The antibody covers a mostly helical patch of its target, the DNA-binding domain of an iron-dependent repressor from Eubacteriales. The patch includes adjoining loops and mixes small, aromatic and charged side chains.

Target sequence: MKMQESAQDYLESILILSQKQDYVRATDICAYFGYARATVSVFMKQLRENGYVSMDEHKHISLTEAGRQVAVEMYERHKFLSAFFESIGVPEEIAVRDACRMEHYISADTFKALKEHFGTSAEIEVGK

Starting antibody Fv: VH: QITLKESGPTLVKPTQTLTLTCTFSGFDPGRDATIVSWIRQPPGKALEWLASIYGFGRKVYNPSLKSRLTVTKDTSKNQVVLTMTNMDPVDTATYYCARQESIESVYWGQGTLVTVSS VL: DIQMTQSPSSLSTSVGDRVTITCRASQDIDDSLAWYQQKPGKAPKLLIYDASNLVSGVASRFSGSGSGTDFTFTISSLQPEDVATYFCQQEHTTPPTFGQGTKLEIK

A model of the two together, with the target as the first chain:
Amino acid sequence: MKMQESAQDYLESILILSQKQDYVRATDICAYFGYARATVSVFMKQLRENGYVSMDEHKHISLTEAGRQVAVEMYERHKFLSAFFESIGVPEEIAVRDACRMEHYISADTFKALKEHFGTSAEIEVGK
Amino acid sequence: QITLKESGPTLVKPTQTLTLTCTFSGFDPGRDATIVSWIRQPPGKALEWLASIYGFGRKVYNPSLKSRLTVTKDTSKNQVVLTMTNMDPVDTATYYCARQESIESVYWGQGTLVTVSS
Amino acid sequence: DIQMTQSPSSLSTSVGDRVTITCRASQDIDDSLAWYQQKPGKAPKLLIYDASNLVSGVASRFSGSGSGTDFTFTISSLQPEDVATYFCQQEHTTPPTFGQGTKLEIK
Repeated sequence: MKMQESAQDYLESILILSQKQDYVRATDICAYFGYARATVSVFMKQLRENGYVSMDEHKHISLTEAGRQVAVEMYERHKFLSAFFESIGVPEEIAVRDACRMEHYISADTFKALKEHFGTSAEIEVGK
Repeated sequence: QITLKESGPTLVKPTQTLTLTCTFSGFDPGRDATIVSWIRQPPGKALEWLASIYGFGRKVYNPSLKSRLTVTKDTSKNQVVLTMTNMDPVDTATYYCARQESIESVYWGQGTLVTVSS
Repeated sequence: DIQMTQSPSSLSTSVGDRVTITCRASQDIDDSLAWYQQKPGKAPKLLIYDASNLVSGVASRFSGSGSGTDFTFTISSLQPEDVATYFCQQEHTTPPTFGQGTKLEIK
């Protein structure tokens, strides 16, 4: 399975939901995106078959190590890009929207460079 | 012990706009993956889903009624509001709201009968 | 839209009898079917989810089975408090759709 932005969004959603509740089921993912069960079921099957998620006997969904690596990377990108856009004057709603769109399409090299240049100790000198 | 209560007019004239409010209490405020739905039941007929609003803000409408429906959420008041325009006598029904927090945790209001007549 | 055809529309039987209600979907819905109980003047109550899973706290005399298009709801031994209307709901596709209900009465 080629990793697509939809797959990355699903994996990120499972990570986010697992931080807020003890168990994640397909219906929670439906509620997260506003999708029908049929839509989520098809995509969850693909994620299971490709080794990104597992499901226990109670239909609780867990990220595999491979799925977790993707989910954590997307979540980190989302948080960093949102904060970065706000720090340069983008209104919050637009910053979050643009971060959600960009997190899938920038390379790991570009993200690493953005973090190193702006994310650790760089100061923005305004009038200094 | 989530409770839901529908409120709004019980009598509406044809062509008027119906506004119904669903008020929630007793829910877990940390639970974000939730669905609130409006469902109606005309006398002697099956239940019909009207619209849903999801915990993360997406709204989905019954395609056959979409042009007449608006659903909104006021999280500060724990309310979901349904607006249905251009009411007709065929829209006479009991209107329910329902909140789903998980596959097995689904809670319905008692329903409110709305009669559309001159 | 997926049509849900429920049978029978009403049923009158005796305490202790086995009750069977069926629900048929116009297309495959896997096991995404719920069964609800509604007593007059009361809110609907979810009994069964995913066709066969009993909600925690619901009496074990209630059961469900089926997948695909044909589903069955059973009360193994009817009790006086089971007088209600029962209906199925599919959640497989949007719009979610409902059976017309079965009014259950005691002779």

Numbering is sequential along each chain. Every structure and binding outcome here is computed, with no experimental measurement behind it.

## Candidate 1

Heavy-chain Gly30 grazes target Lys20, and light-chain Glu91 rests against target Arg37. Should heavy-chain p.Gly30Asn with light-chain p.Glu91Asp go into affinity maturation?

Prediction: Yes; the pair is expected to boost binding and becomes the baseline. Asn30 still only grazes Lys20, while Asp91 adds a salt bridge to Arg37. Target Arg25 switches its salt bridge from light-chain Asp50 to heavy-chain Glu104. The shorter acid may meet Arg37 better, but neither mutation is tested alone.

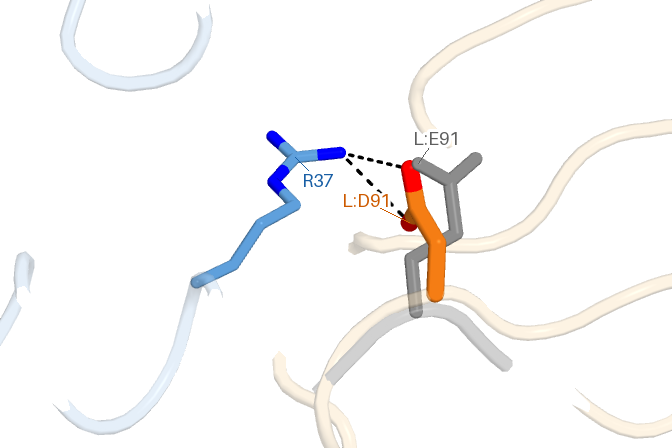
Light-chain p.Glu91Asp beside target Arg37, with the old side chain gray, the new one orange and the target blue. Throughout, dashed lines are the polar contacts of just the one model drawn; only those that persist from model to model count as bonds in the text.

## Candidate 2

Heavy-chain Phe56 lies against target Tyr32. On a budget limited to improved binders, does p.Phe56Ile qualify?

Prediction: It qualifies; modelled binding goes up, and the mutation is kept. Ile56 touches target Tyr32 and Phe33 and makes a backbone hydrogen bond with Tyr32. Heavy-chain Gly55 gains backbone bonds to target Ala31 and Tyr32, though contacts with target Arg25 are lost. Removing the ring may let the backbones approach.

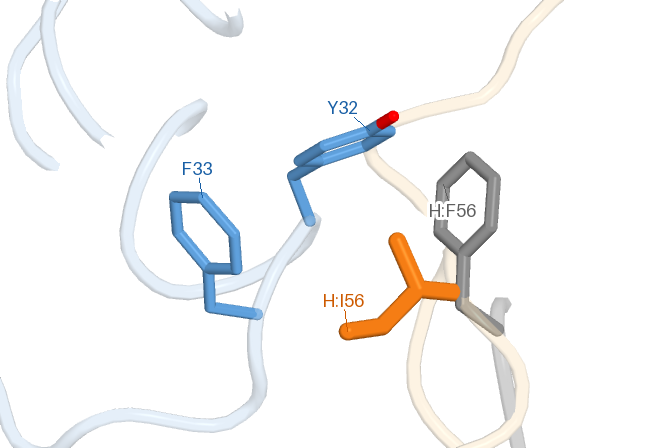
Heavy-chain p.Phe56Ile with target Tyr32 and Phe33.

## Candidate 3

Heavy-chain Gly55 bonds to the backbone of target Ala31 and Tyr32, and heavy-chain Arg58 touches target Tyr35. Briefly: p.Gly55Lys plus p.Arg58Ile, and binding?

Prediction: They severely impair predicted binding, and no reliable pose emerges. Crowding at 55, losing the arginine, or both could be responsible.

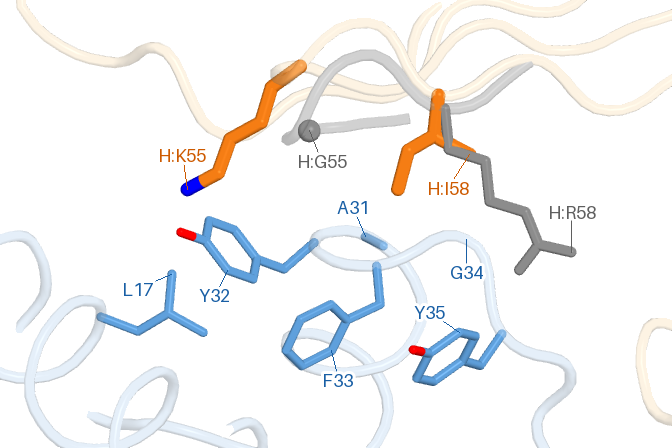
Heavy-chain p.Gly55Lys and p.Arg58Ile, overlaid on the baseline pose near target Ala31 through Tyr35.

## Candidate 4

Heavy-chain Ala33 sits against target Asp28. Does p.Ala33Lys improve binding?

Prediction: No, computed binding is far worse. Lys33 finds no stable partner despite the nearby acid, and heavy-chain Asp32 loses its hold on target Lys20 and Tyr32. The site probably lacks room for a long side chain.

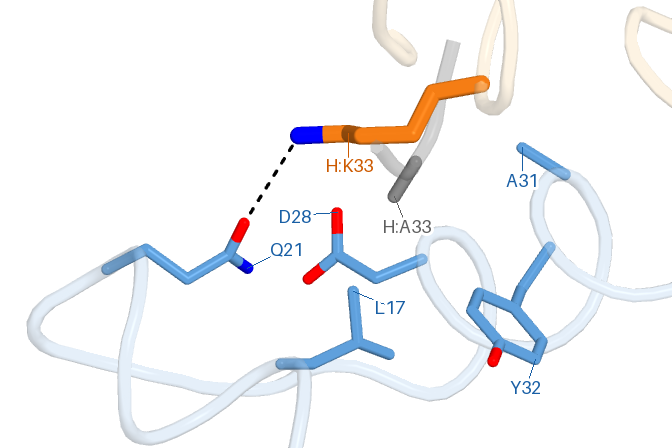
Heavy-chain p.Ala33Lys with target Asp28, Ala31 and Tyr32.

## Candidate 5

Heavy-chain Ile56 contacts target Tyr32 and Phe33. Any binding penalty from p.Ile56Met?

Prediction: None; it is a predicted bonus, and Met56 joins the baseline. It keeps the packing and backbone bond with Tyr32 but leaves Phe33, while heavy-chain Glu104 regains its salt bridge to target Arg25. A flexible, unbranched side chain may settle more easily here.

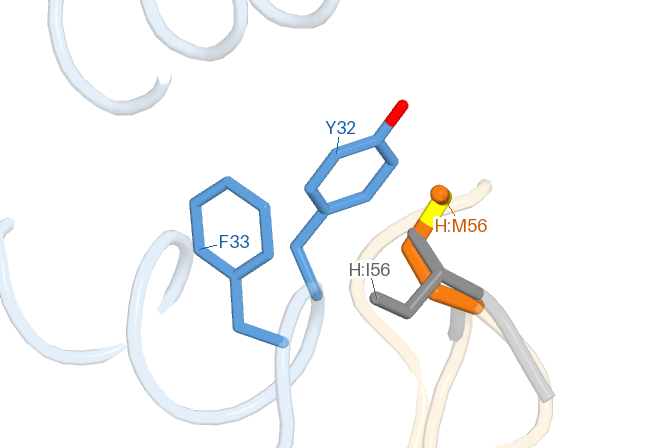
Heavy-chain p.Ile56Met with target Tyr32 and Phe33.

## Candidate 6

Heavy-chain Arg58 hydrogen-bonds to the backbone of target Gly34, and light-chain Ser32 touches target Arg37. Should heavy-chain p.Arg58Phe with light-chain p.Ser32Thr advance to maturation?

Prediction: No; the pair is expected to undermine binding badly, and the antibody cannot be placed with confidence. Phenylalanine cannot donate arginine's hydrogen bond, which may matter, though the threonine could contribute.

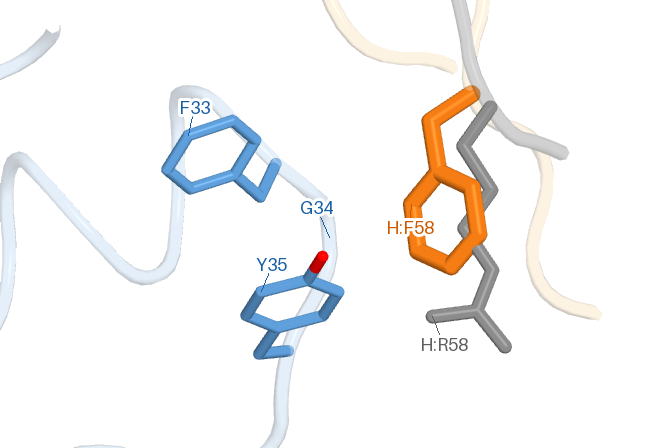
Heavy-chain p.Arg58Phe, overlaid on the baseline pose near target Phe33, Gly34 and Tyr35.

## Candidate 7

Heavy-chain Tyr54 covers target Ala31 and Gly34, and light-chain Asp50 forms a salt bridge with target Arg37. If only gains are funded, does heavy-chain p.Tyr54Asp with light-chain p.Asp50Gln qualify?

Prediction: It doesn't; modelled binding falls steeply, leaving no dependable pose. The pair removes both an aromatic surface and a charge partner, and either loss might explain the fall.

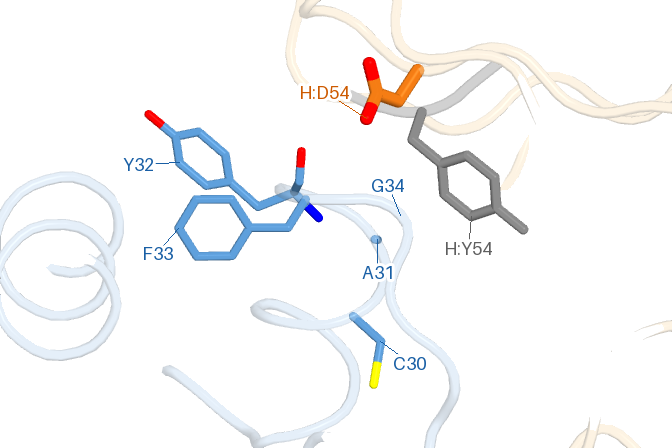
Heavy-chain p.Tyr54Asp, overlaid on the baseline pose near target Cys30, Ala31 and Gly34.

## Candidate 8

Heavy-chain Met56 leans on target Tyr32 and bonds to its backbone. In brief, what does p.Met56Thr do to binding?

Prediction: It greatly impairs predicted binding. Yet Thr56 keeps those contacts, adds a hydrogen bond to the Tyr32 backbone and touches target Phe33, so the contacts do not explain the result. A short, polar, branched side chain may suit this aromatic surface poorly.

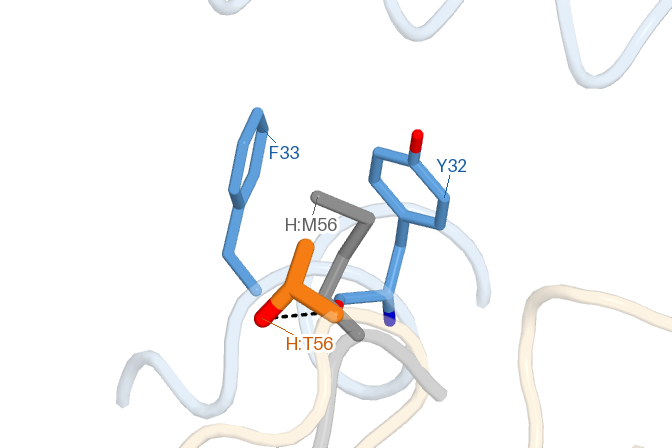
Heavy-chain p.Met56Thr with target Tyr32 and Phe33.

## Candidate 9

Heavy-chain Arg58 bonds to target Gly34, while light-chain Asp31 only brushes target Lys59. Does heavy-chain p.Arg58Met with light-chain p.Asp31Tyr improve binding?

Prediction: No, computed binding is much worse, with no trustworthy pose. Methionine is long but lacks arginine's charge and hydrogen-bond donors, a plausible cause that cannot be separated from the tyrosine's effect.

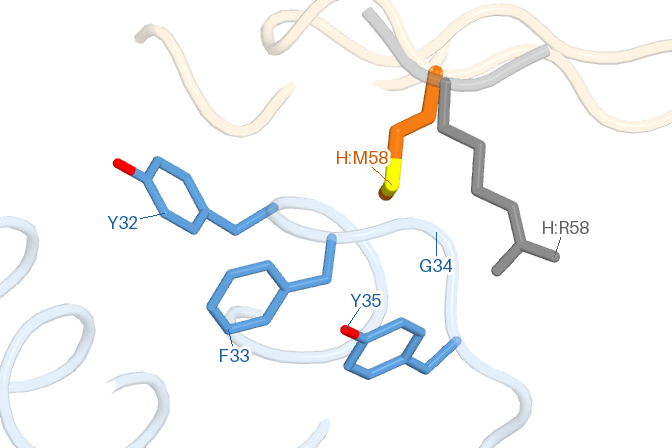
Heavy-chain p.Arg58Met, overlaid on the baseline pose near target Tyr32 through Tyr35.

## Candidate 10

The baseline still has heavy-chain Met56 against target Tyr32. Any binding penalty from p.Met56Lys?

Prediction: None is predicted, and no bonus either, so Met56 stays. Lys56 preserves the Tyr32 contacts and also reaches target Phe33. Its long hydrocarbon stem probably stands in for methionine.

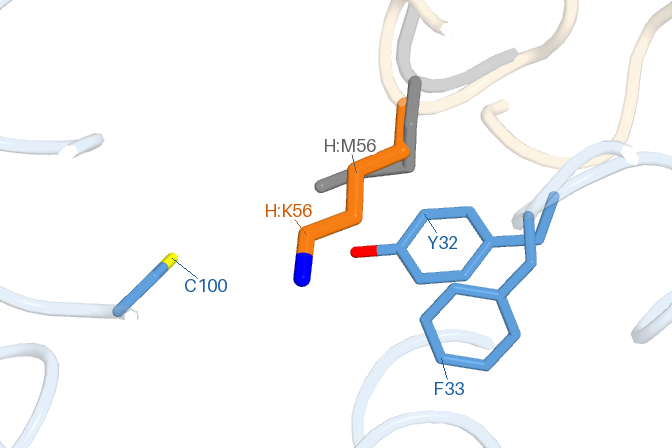
Heavy-chain p.Met56Lys with target Tyr32, Phe33 and Cys100.

## Candidate 11

Heavy-chain Arg58 donates a hydrogen bond to the backbone of target Gly34. Should p.Arg58Leu enter the maturation round?

Prediction: No; it is expected to undermine binding severely, and no convincing pose forms. This lone mutation isolates position 58. Leucine, like isoleucine, phenylalanine and methionine, is nonpolar, suggesting that arginine's hydrogen bonding or charge is needed.

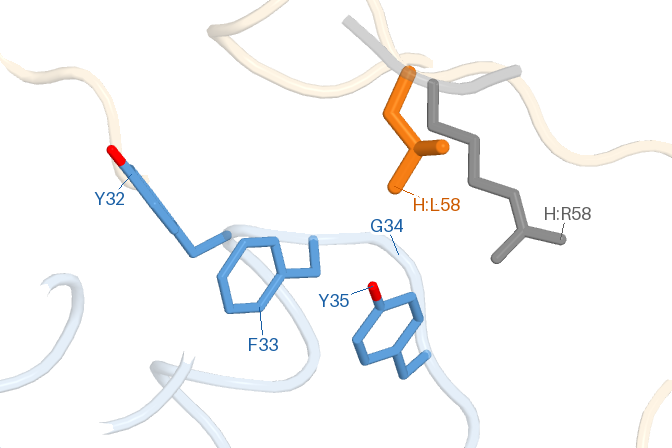
Heavy-chain p.Arg58Leu, overlaid on the baseline pose near target Tyr32 through Tyr35.

## Candidate 12

Heavy-chain Gly55 shares a backbone hydrogen bond with target Ala31. With budget only for stronger binders, does p.Gly55Tyr qualify?

Prediction: It doesn't; modelled binding goes down. Tyr55 keeps that bond and adds packing against target Tyr32, so contacts alone give no explanation. The loop may prefer glycine's backbone freedom.

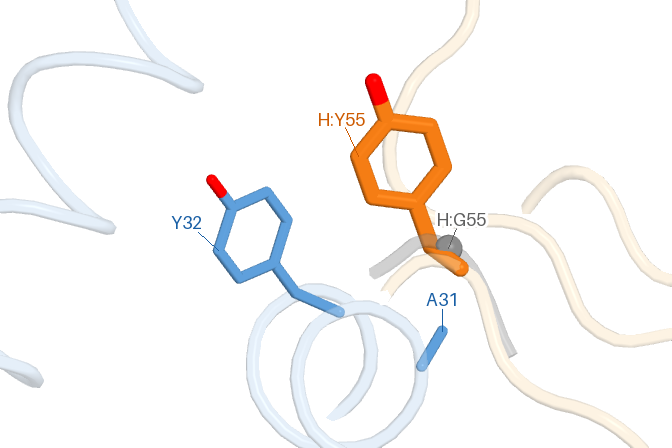
Heavy-chain p.Gly55Tyr with target Ala31 and Tyr32.

## Candidate 13

Heavy-chain Asp32 touches target Lys20 and Tyr32, forming a salt bridge with the lysine, and heavy-chain Met56 also meets Tyr32. Briefly: p.Asp32Leu plus p.Met56Lys, and binding?

Prediction: They improve predicted binding, and both enter the baseline. Leu32 gives up the salt bridge but still lies against Lys20 and Tyr32. Lys56 keeps the backbone bond and touches target Tyr32 and Phe33. Because p.Met56Lys alone is about neutral, leucine probably supplies the gain, perhaps by matching the target's lysine stem and tyrosine ring.

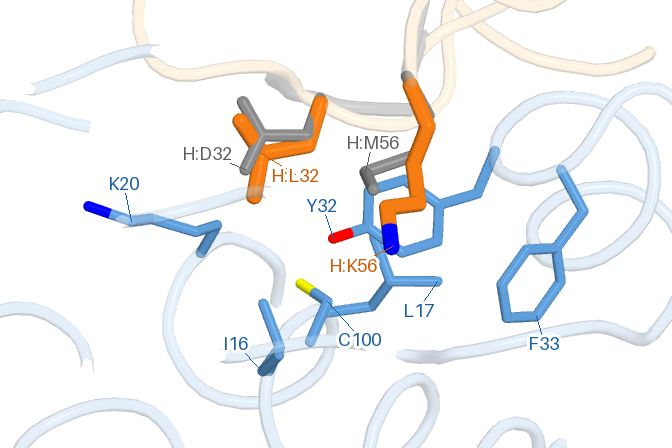
Heavy-chain p.Asp32Leu and p.Met56Lys with target Lys20, Tyr32 and Phe33.

## Candidate 14

Heavy-chain Asn30 makes only glancing contact with target Lys20. Does p.Asn30Asp improve binding?

Prediction: No, the computed effect is roughly neutral, and Asn30 stays. Asp30 also just skims Lys20, and heavy-chain Arg31 loses its hydrogen bond to target Gln21. The position seems too peripheral for the charge to help.

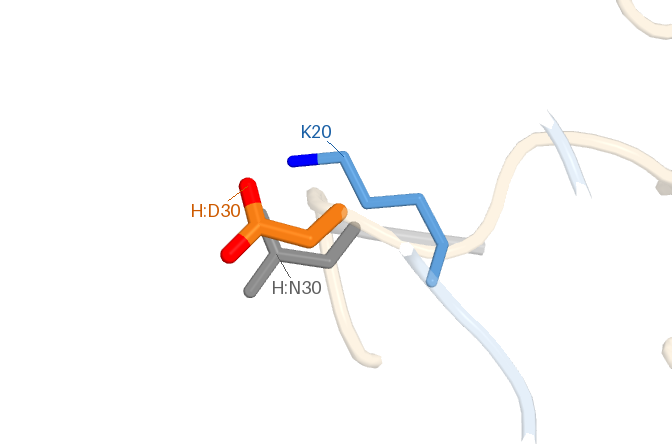
Heavy-chain p.Asn30Asp with target Lys20.

## What the predictions favor

Candidate 13 ranks best overall, with predicted binding far better than the start. It carries heavy-chain p.Gly30Asn, p.Asp32Leu and p.Phe56Lys, and light-chain p.Glu91Asp.

Final sequence: VH: QITLKESGPTLVKPTQTLTLTCTFSGFDPNRLATIVSWIRQPPGKALEWLASIYGKGRKVYNPSLKSRLTVTKDTSKNQVVLTMTNMDPVDTATYYCARQESIESVYWGQGTLVTVSS VL: DIQMTQSPSSLSTSVGDRVTITCRASQDIDDSLAWYQQKPGKAPKLLIYDASNLVSGVASRFSGSGSGTDFTFTISSLQPEDVATYFCQQDHTTPPTFGQGTKLEIK

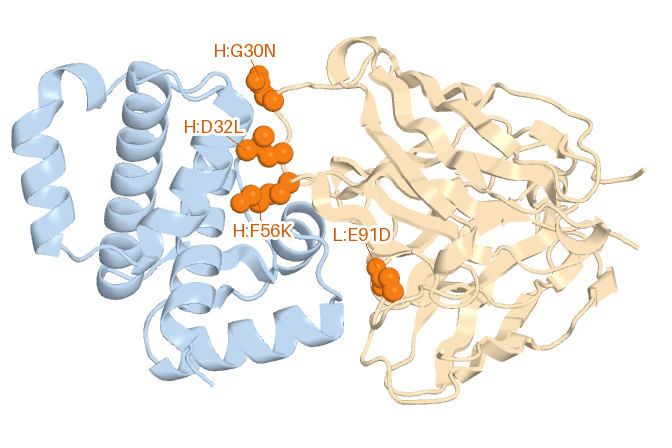
The final complex, with the target pale blue, the antibody pale orange and side chains that differ from the start as orange spheres.

The predictions favor a heavy-chain CDR-H2 loop fitted closely to the backbone of target Ala31 through Gly34, with glycine at 55, a long, unbranched methionine or lysine at 56, and arginine at 58. In CDR-H1, they favor nonpolar leucine at 32 and small alanine at 33, while position 30 accepts asparagine or aspartate.

The best model also lays heavy-chain Tyr54 over target Ala31 and Gly34, pairs light-chain Asp50 and Asp91 with target Arg37, and pairs light-chain Asp31 with target Lys59. These positions are changed only in double mutants, so their individual worth is uncertain.

On the heavy chain, the predictions argue against lysine at 33, bulk at 55, threonine at 56 and nonpolar replacements at 58, even where a mutation adds contacts.